Q: The target is a glyoxalase-like domain-containing protein: MLHHISIGVRDLALASEFYDAALGALGFRRVFEDDTATGYGLEEDKDLLCLKLRPDATPPGAGFHLAFAAPTRAAVDAFHAEALRVGGKDNGAPGLREDYGDHYYAAFLVDPDGHHIEAVINRPLA
The starting minibinder has 70 residues: DDKDAGVDIHIDPKADKETDRSVSAVVVDGIATVTFSDANGNPYISASWDIAEPKFRRLYERVMRAMAAQ

In silico complex, binder last:
């Protein structure tokens, strides 16, 4: 069993299509799924993020966000581009965020349900 | 209570020893951040939220209680 985070989504199929594209760009994949949930992670049955079907979901809005580790800056770029292609909304294009440090490279999106998400790599360029 | 926030954070007191994963939490300027890291200390997912709102303060308090039970 692992520590994990869950978020409510109103349409599980739509949200799963979005996170397949966005998290797939970062190297995460579906590792668990059933009629009411889709889990993403790195190892089978060991999810790090769980989408839970909640037809009346009310996302927390700008007061809460999730950040996912990206392996490269190119993966941050792909996270942003792929998510926009499948119905995500731009909330900050890929780039350095000098307020967070010299090497903080991130992109920000809003998912189809209104959850705020981020991909980030925070290390010097090789 | 956590359903009021539209998200939940699950801290497993019997964390899988084979993954050797860890959780940390900090509050800076009213923003809570919970970070899950791999065995090498590299973060792979984190959640951040403003704890001024009651539903988010309750989420933070629940997370802290769960971490203390490890």
């Amino acid at each position: 069993m692992l520590h994990h985070i869950s978020i409510g989504v109103r349409d599980l199929a739509l949200a799963s299509e979005f996170y397949d594209a966005a998290l797939g760009a970062l190297g995460f994949r579906r590792v668990f799924e059933d009629d009411t949930a889709t889990g993403y992670g790195l190892e089978e049955d060991k999810d790090l993020l769980c989408l839970k079907l909640r037809p009346d979901a009310t996302p927390p809005g700008a007061g809460f966000h999730l950040a996912f580790a990206a392996p490269t800056r190119a993966a941050v770029d792909a996270f942003h581009a792929e998510a926009l292609r499948v119905g995500g909304k731009d909330n900050g294009a890929p780039g350095l965020r000098e307020d967070y440090g010299d090497h903080y490279y991130a992109a920000f999106l809003v998912d189809p349900d209104g959850h705020h998400i981020e991909a980030v790599i925070n290390r010097p360029l090789a | 209570d956590d359903k009021d926030a539209g998200v939940d954070i699950h801290i497993d007191p019997k964390a899988d020893k084979e993954t050797d994963r860890s959780v940390s939490a900090v509050v800076v300027d009213g923003i809570a951040t919970v970070t899950f890291s791999d065995a090498n200390g590299n973060p792979y997912i984190s959640a951040s939220w403003d704890i001024a709102e009651p539903k988010f303060r309750r989420l933070y308090e629940r997370v802290m209680r769960a971490m203390a039970a490890q």
Where do they meet?

A: All structures and binding effects here are computed, not measured. Binder strand 1 pairs its backbone with target H4 and S6, while strand 4 runs along target G63 to A69. Binder side chains cover a hydrophobic patch that includes target I5, I7, P60 and F64.

Q: Taking that as the baseline, is the D8S, A47R variant a stronger or weaker binder?

A: Far weaker, by prediction. Binder D8 pairs with target S6, and A47 in strand 4 rests against target F64, but the variant has no reliable docked position. Arginine may be too large and polar for alanine's spot, though D8S could contribute.

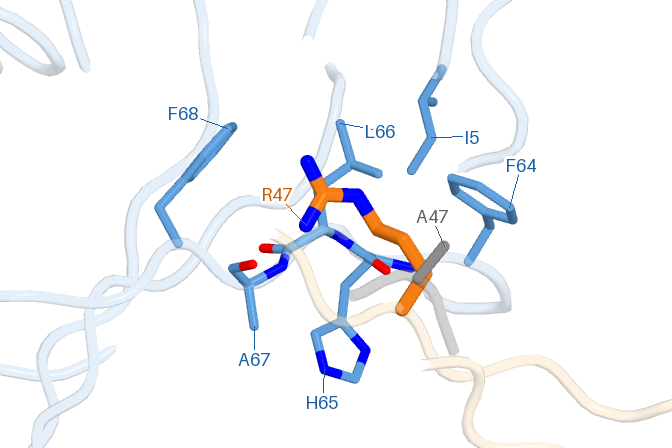
A47R laid onto the baseline pose, with the old side chain gray, the new one orange, and target residues including I5, F64 and L66 blue. Each close-up shows one of several predicted models, with close polar atoms joined by dashes; only those that persist from model to model count as bonds in the text.

Q: What does H10T do to complex formation?

A: It is predicted to leave it about unchanged. Threonine keeps strand 1's backbone bond and packing with target H4, loses a hydrogen bond to target S6, and touches target M1. The baseline stays.

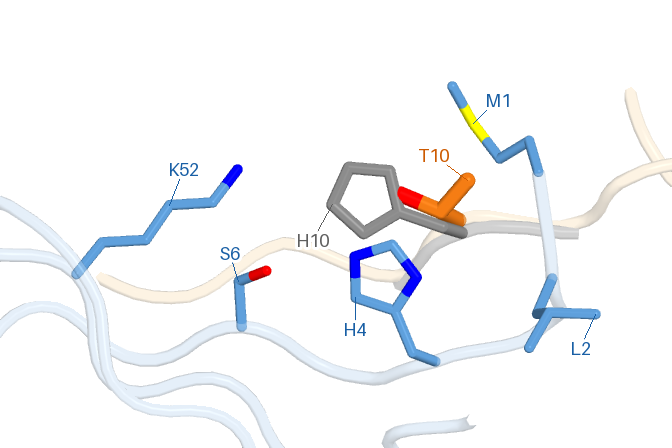
H10T beside target M1, H4 and S6.

Q: Do I9S and H10Q make a better binder?

A: No, a far worse one in the model, with no convincing placement. Binder H10 normally bonds to target H4 and S6, while I9 only grazes target H4 and I5. Isoleucine may support the binder's own fold, but this round cannot separate the two substitutions.

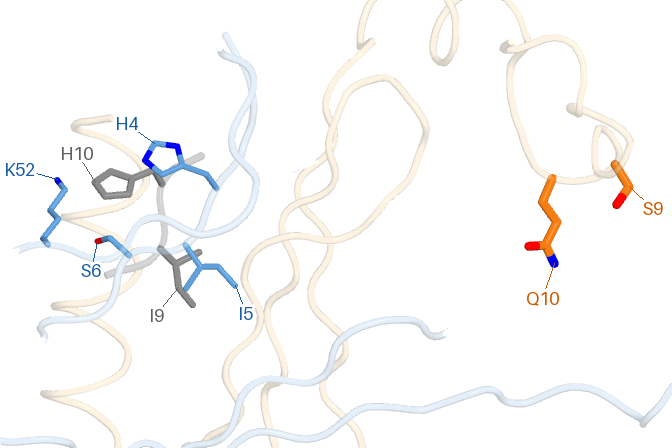
I9S and H10Q laid onto the baseline pose near target H4, I5 and S6.

Q: Should I worry that V7E with S48A might wreck binding?

A: Yes, binding is predicted to worsen greatly, and the pose becomes uncertain. Binder loop residue V7 nestles among target I7, P60 and F64, where burying a charge is probably costly. Binder S48 bonds to target H65 through its backbone, as alanine also could.

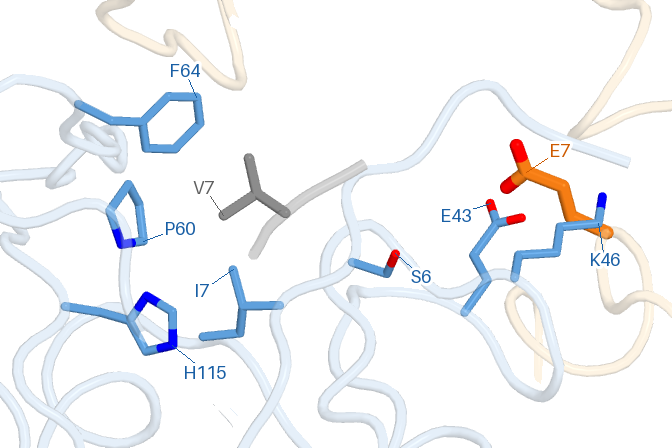
V7E laid onto the baseline pose near target I7, P60 and F64.

Q: With D8E and D20G, is binding tightened or loosened?

A: Tightened, the prediction says, so both enter the baseline. Binder E8 keeps the backbone bond to target S6, and its longer side chain adds packing there and salt bridges with target K52 and R54. Binder loop position 20 has no steady contact either way, and neighbouring T19 leaves target L2. Glutamate's reach may help, but so might glycine's flexibility.

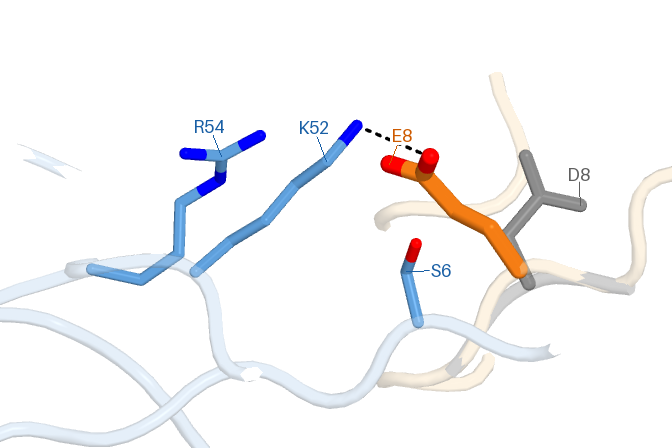
D8E with target S6, K52 and R54.

Q: Is the E8Q, S46V variant stronger or weaker than this baseline?

A: Neither, it is predicted to be about on par, and is not kept. Binder position 46 retains its backbone bond to target A67. Neutral Q8 loses the salt bridges and the packing against target S6, so either those matter little or valine compensates.

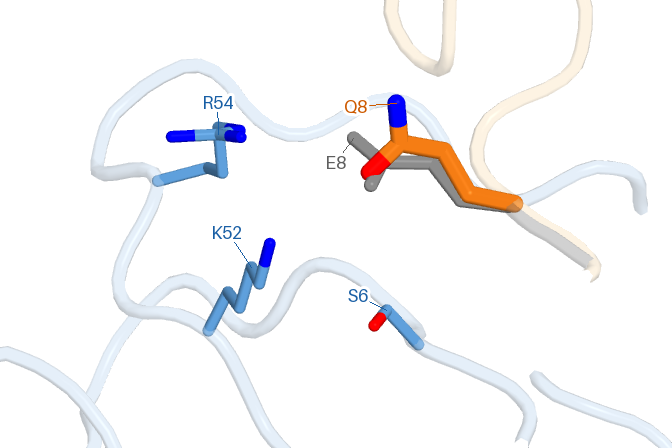
E8Q with target S6, K52 and R54.

Q: How do H10Y and F56Y affect complex formation?

A: It is predicted to be disfavoured. Binder Y10 reaches target L2 but loses histidine's hydrogen bond to target S6. In helix 2, Y56 bonds to target P60's backbone but loses contact with target G63. The new contacts apparently fail to repay the losses.

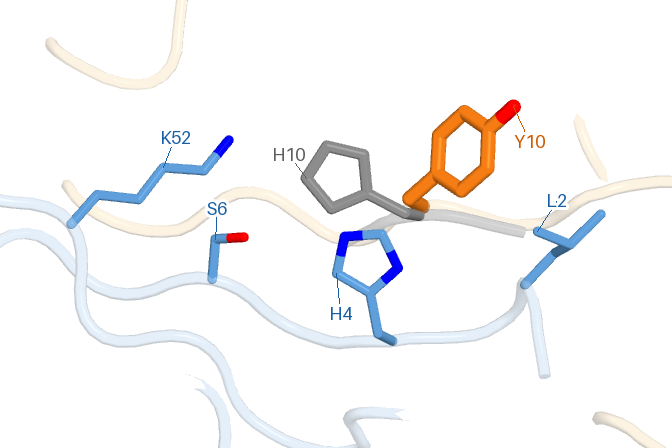
H10Y beside target L2, H4 and S6.

Q: Do R21V and F36G improve the binder?

A: No, it is predicted to be worse. Binder loop position 21 shifts from target L2 to M1. In strand 3, F36 covers target H3, H4 and I5, whereas glycine only brushes target L2. Removing the ring plausibly leaves a cavity, though its effect is not isolated.

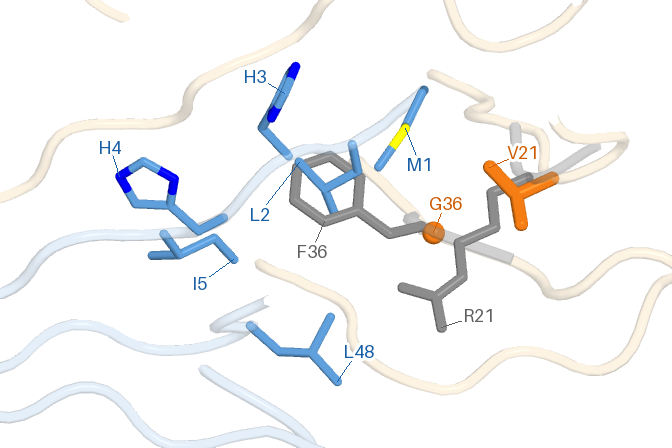
F36G and R21V near target M1 through I5.

Q: Is there reason to fear for binding with Y44F and A47D?

A: Yes, predicted binding is far worse, with no dependable pose. In strand 4, Y44 lies against target L48 and A47 against target F64. Phenylalanine keeps the ring, so aspartate's charge on a hydrophobic surface is the likelier cause.

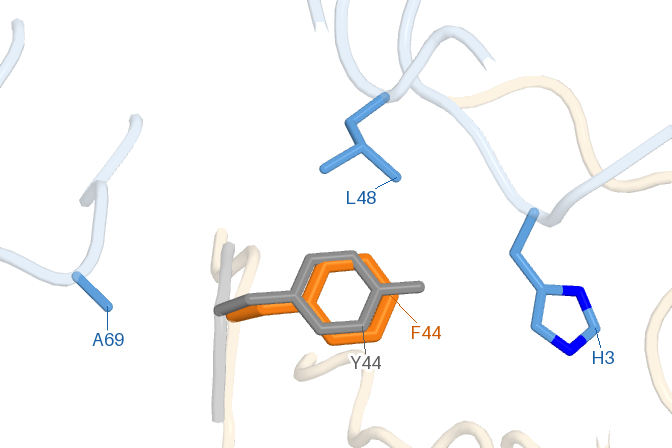
Y44F laid onto the baseline pose near target H3, L48 and A69.

Q: Do D16E and W49K tighten or loosen binding?

A: They loosen it greatly in the model, which cannot place the variant reliably. In the baseline, D16 of helix 1 hydrogen-bonds to target H3, and W49 of strand 4 leans on target F64. Lysine is probably a poor partner for that ring, although D16E may share the blame.

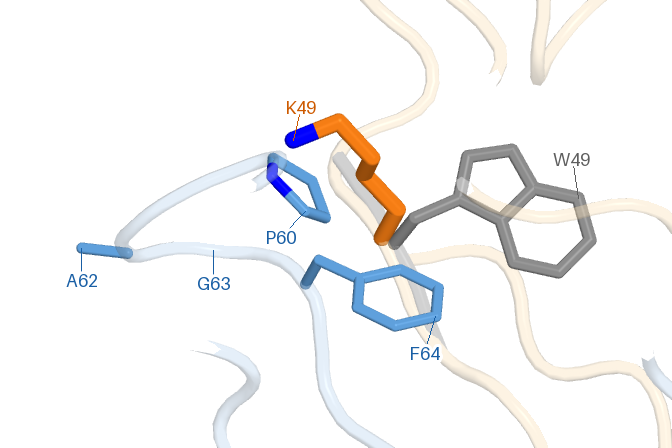
W49K near target P60, G63 and F64.

Q: Is the E8F, I11M variant stronger or weaker?

A: Weaker, as computed. Binder F8 keeps the backbone bond to target S6 but loses the packing and salt bridges, while loop position 11 still just skims target H3. Q8 loses the same contacts without an overall penalty, so a bulky ring in polar surroundings, or the methionine, may be responsible.

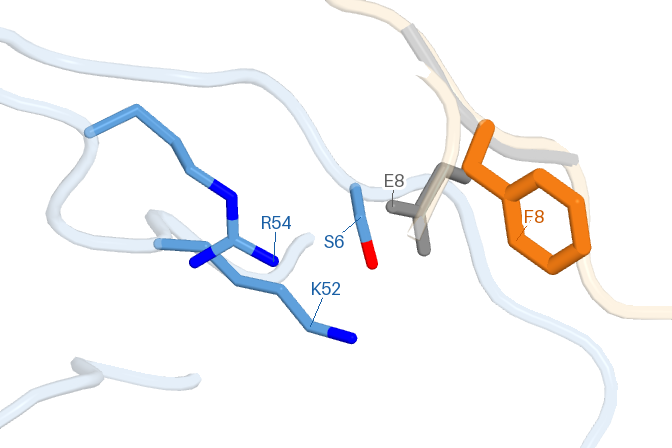
E8F with target S6, K52 and R54.

Q: What is the outlook for complex formation with D16L and Y44L?

A: It is predicted to be favoured, and both join the baseline. Binder L16 gives up the hydrogen bond to target H3, while L44 preserves the contact with target L48 and the backbone bond to target A69. Binder T19 and R21 now engage target K46. That rearrangement may explain the gain, but neither substitution can take sole credit.

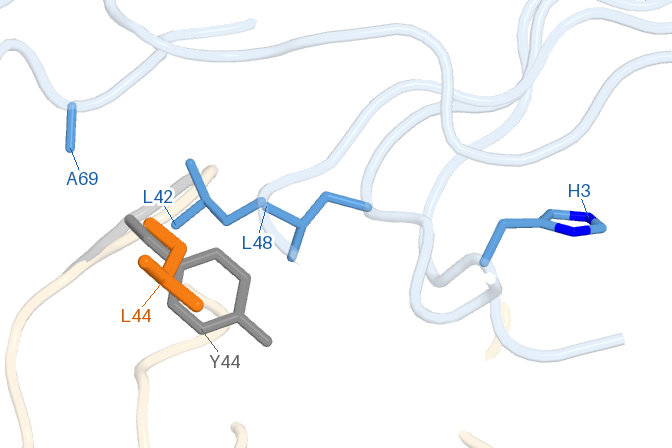
Y44L near target L42, L48 and A69.

Q: Does W49F make a better binder?

A: Yes, by prediction, and it is carried forward. The smaller ring still meets target F64, while binder L59 loses its contact there. Phenylalanine may fit more comfortably, but the contacts alone do not explain the improvement.

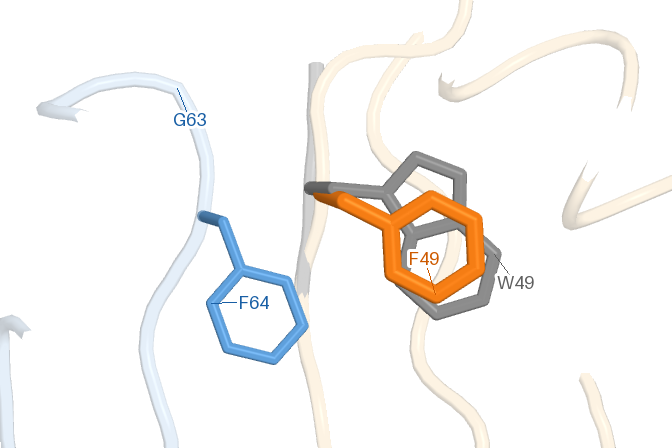
W49F beside target G63 and F64.

Q: Should I be concerned about P43G?

A: No, it seems to leave predicted binding alone. Proline and glycine in this binder loop both scarcely reach target A69, so there is probably little to lose. The baseline keeps proline.

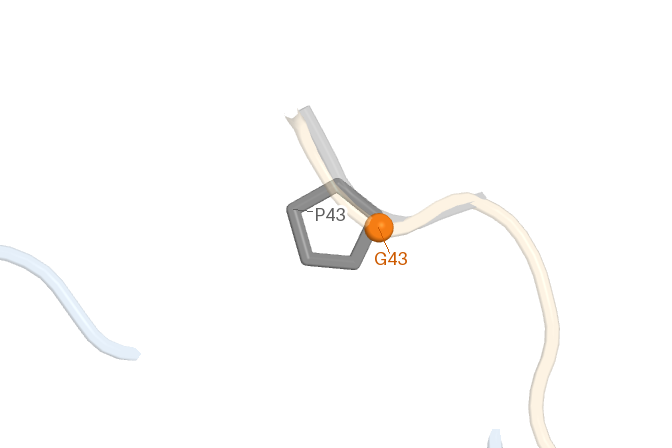
P43G, with no target residue close enough to draw.

Q: With R21Y and A25V, is binding tighter or looser?

A: Seemingly neither in the model, so the baseline stands. Binder R21 hydrogen-bonds to target H4 and the backbone of target K46 and D47. Tyrosine loses those bonds and lies against target H3 and L48, while binder L44 gains target L42, perhaps an even trade. Position 25 in strand 2 makes no steady contact either way.

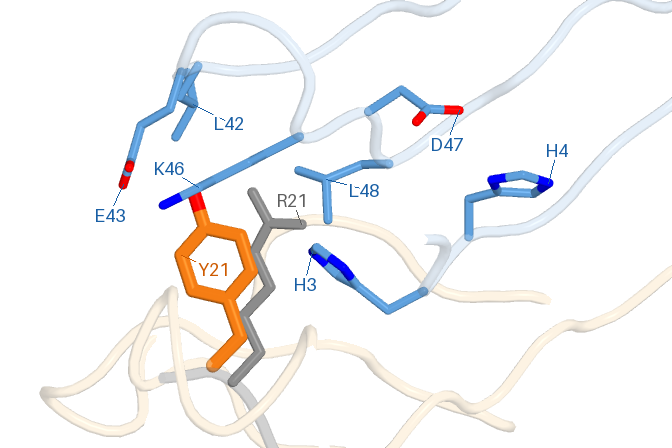
R21Y among target H3, H4, K46, D47 and L48.

Q: Is the L16I, A47S variant stronger or weaker?

A: Weaker, the model says. Binder position 16 loses its faint touch on target H4, and binder E8 loses a hydrogen bond to target S6. Binder S47 still meets target F64, where a hydroxyl may be unwelcome, though either substitution could be the cause.

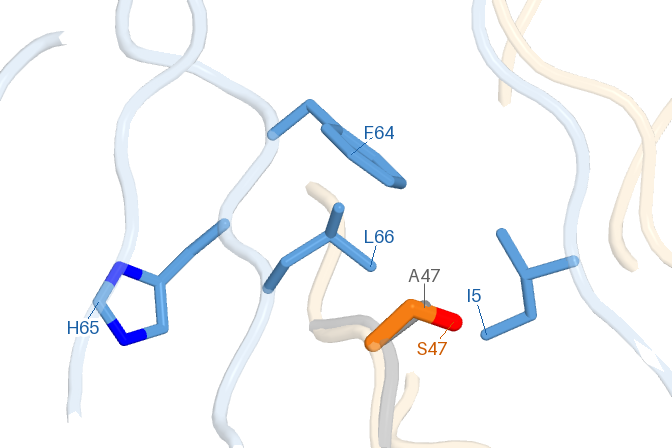
A47S near target I5, F64 and L66.

Q: What does E53D do to complex formation?

A: It is predicted to have little effect. The shorter loop side chain no longer grazes target G63, and binder K55 loses its bond to target P60's backbone, suggesting that both contacts are dispensable. The baseline keeps E53.

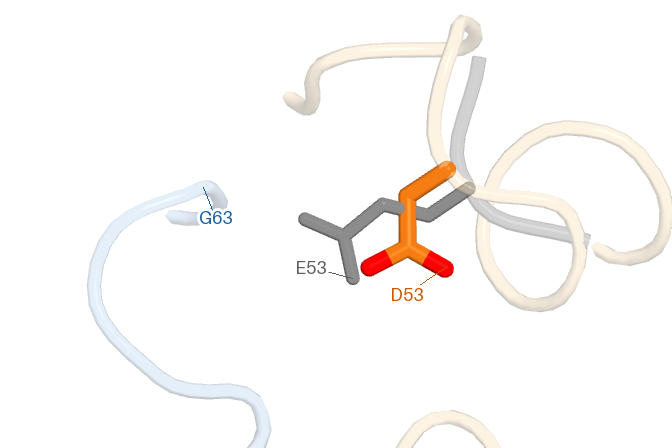
E53D near target G63.

Q: Which design comes out best?

A: The one carrying D8E, D16L, D20G, Y44L and W49F, which has a confidently modelled interface and is predicted to bind far better than the start: DDKDAGVEIHIDPKALKETGRSVSAVVVDGIATVTFSDANGNPLISASFDIAEPKFRRLYERVMRAMAAQ

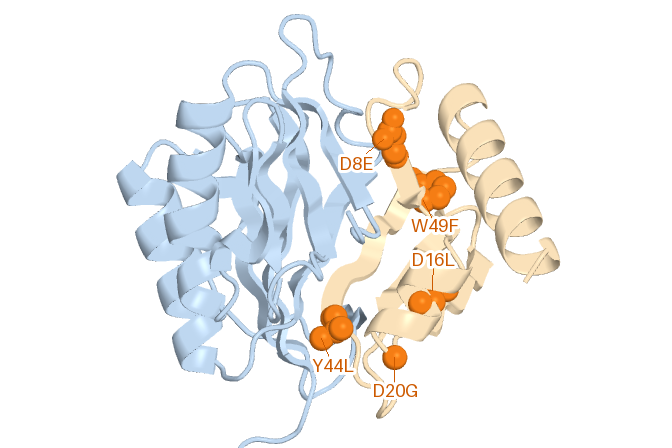
The final complex, with the target pale blue, the binder pale orange, and side chains that differ from the start as orange spheres.

Q: So what does this target want from a binder?

A: The predictions favour backbone pairing through binder positions 8, 10, 44, 46, 48 and 50, backed by close hydrophobic packing. Around target F64, they favour valine at 7, a small alanine at 47, and phenylalanine at 49 and 56. Binder F36 and I45 cover target I5, and L44 meets target L48. On the polar side, binder E8 reaches target K52 and R21 reaches the target's K46 loop, although variants without those bonds can hold level.

The predictions argue against charges at 7, 47 and 49, serine at 9 or 47, large rings at 8 or 10, and stripping the side chain from 36. Each of those warnings rests on paired substitutions, so each remains an inference.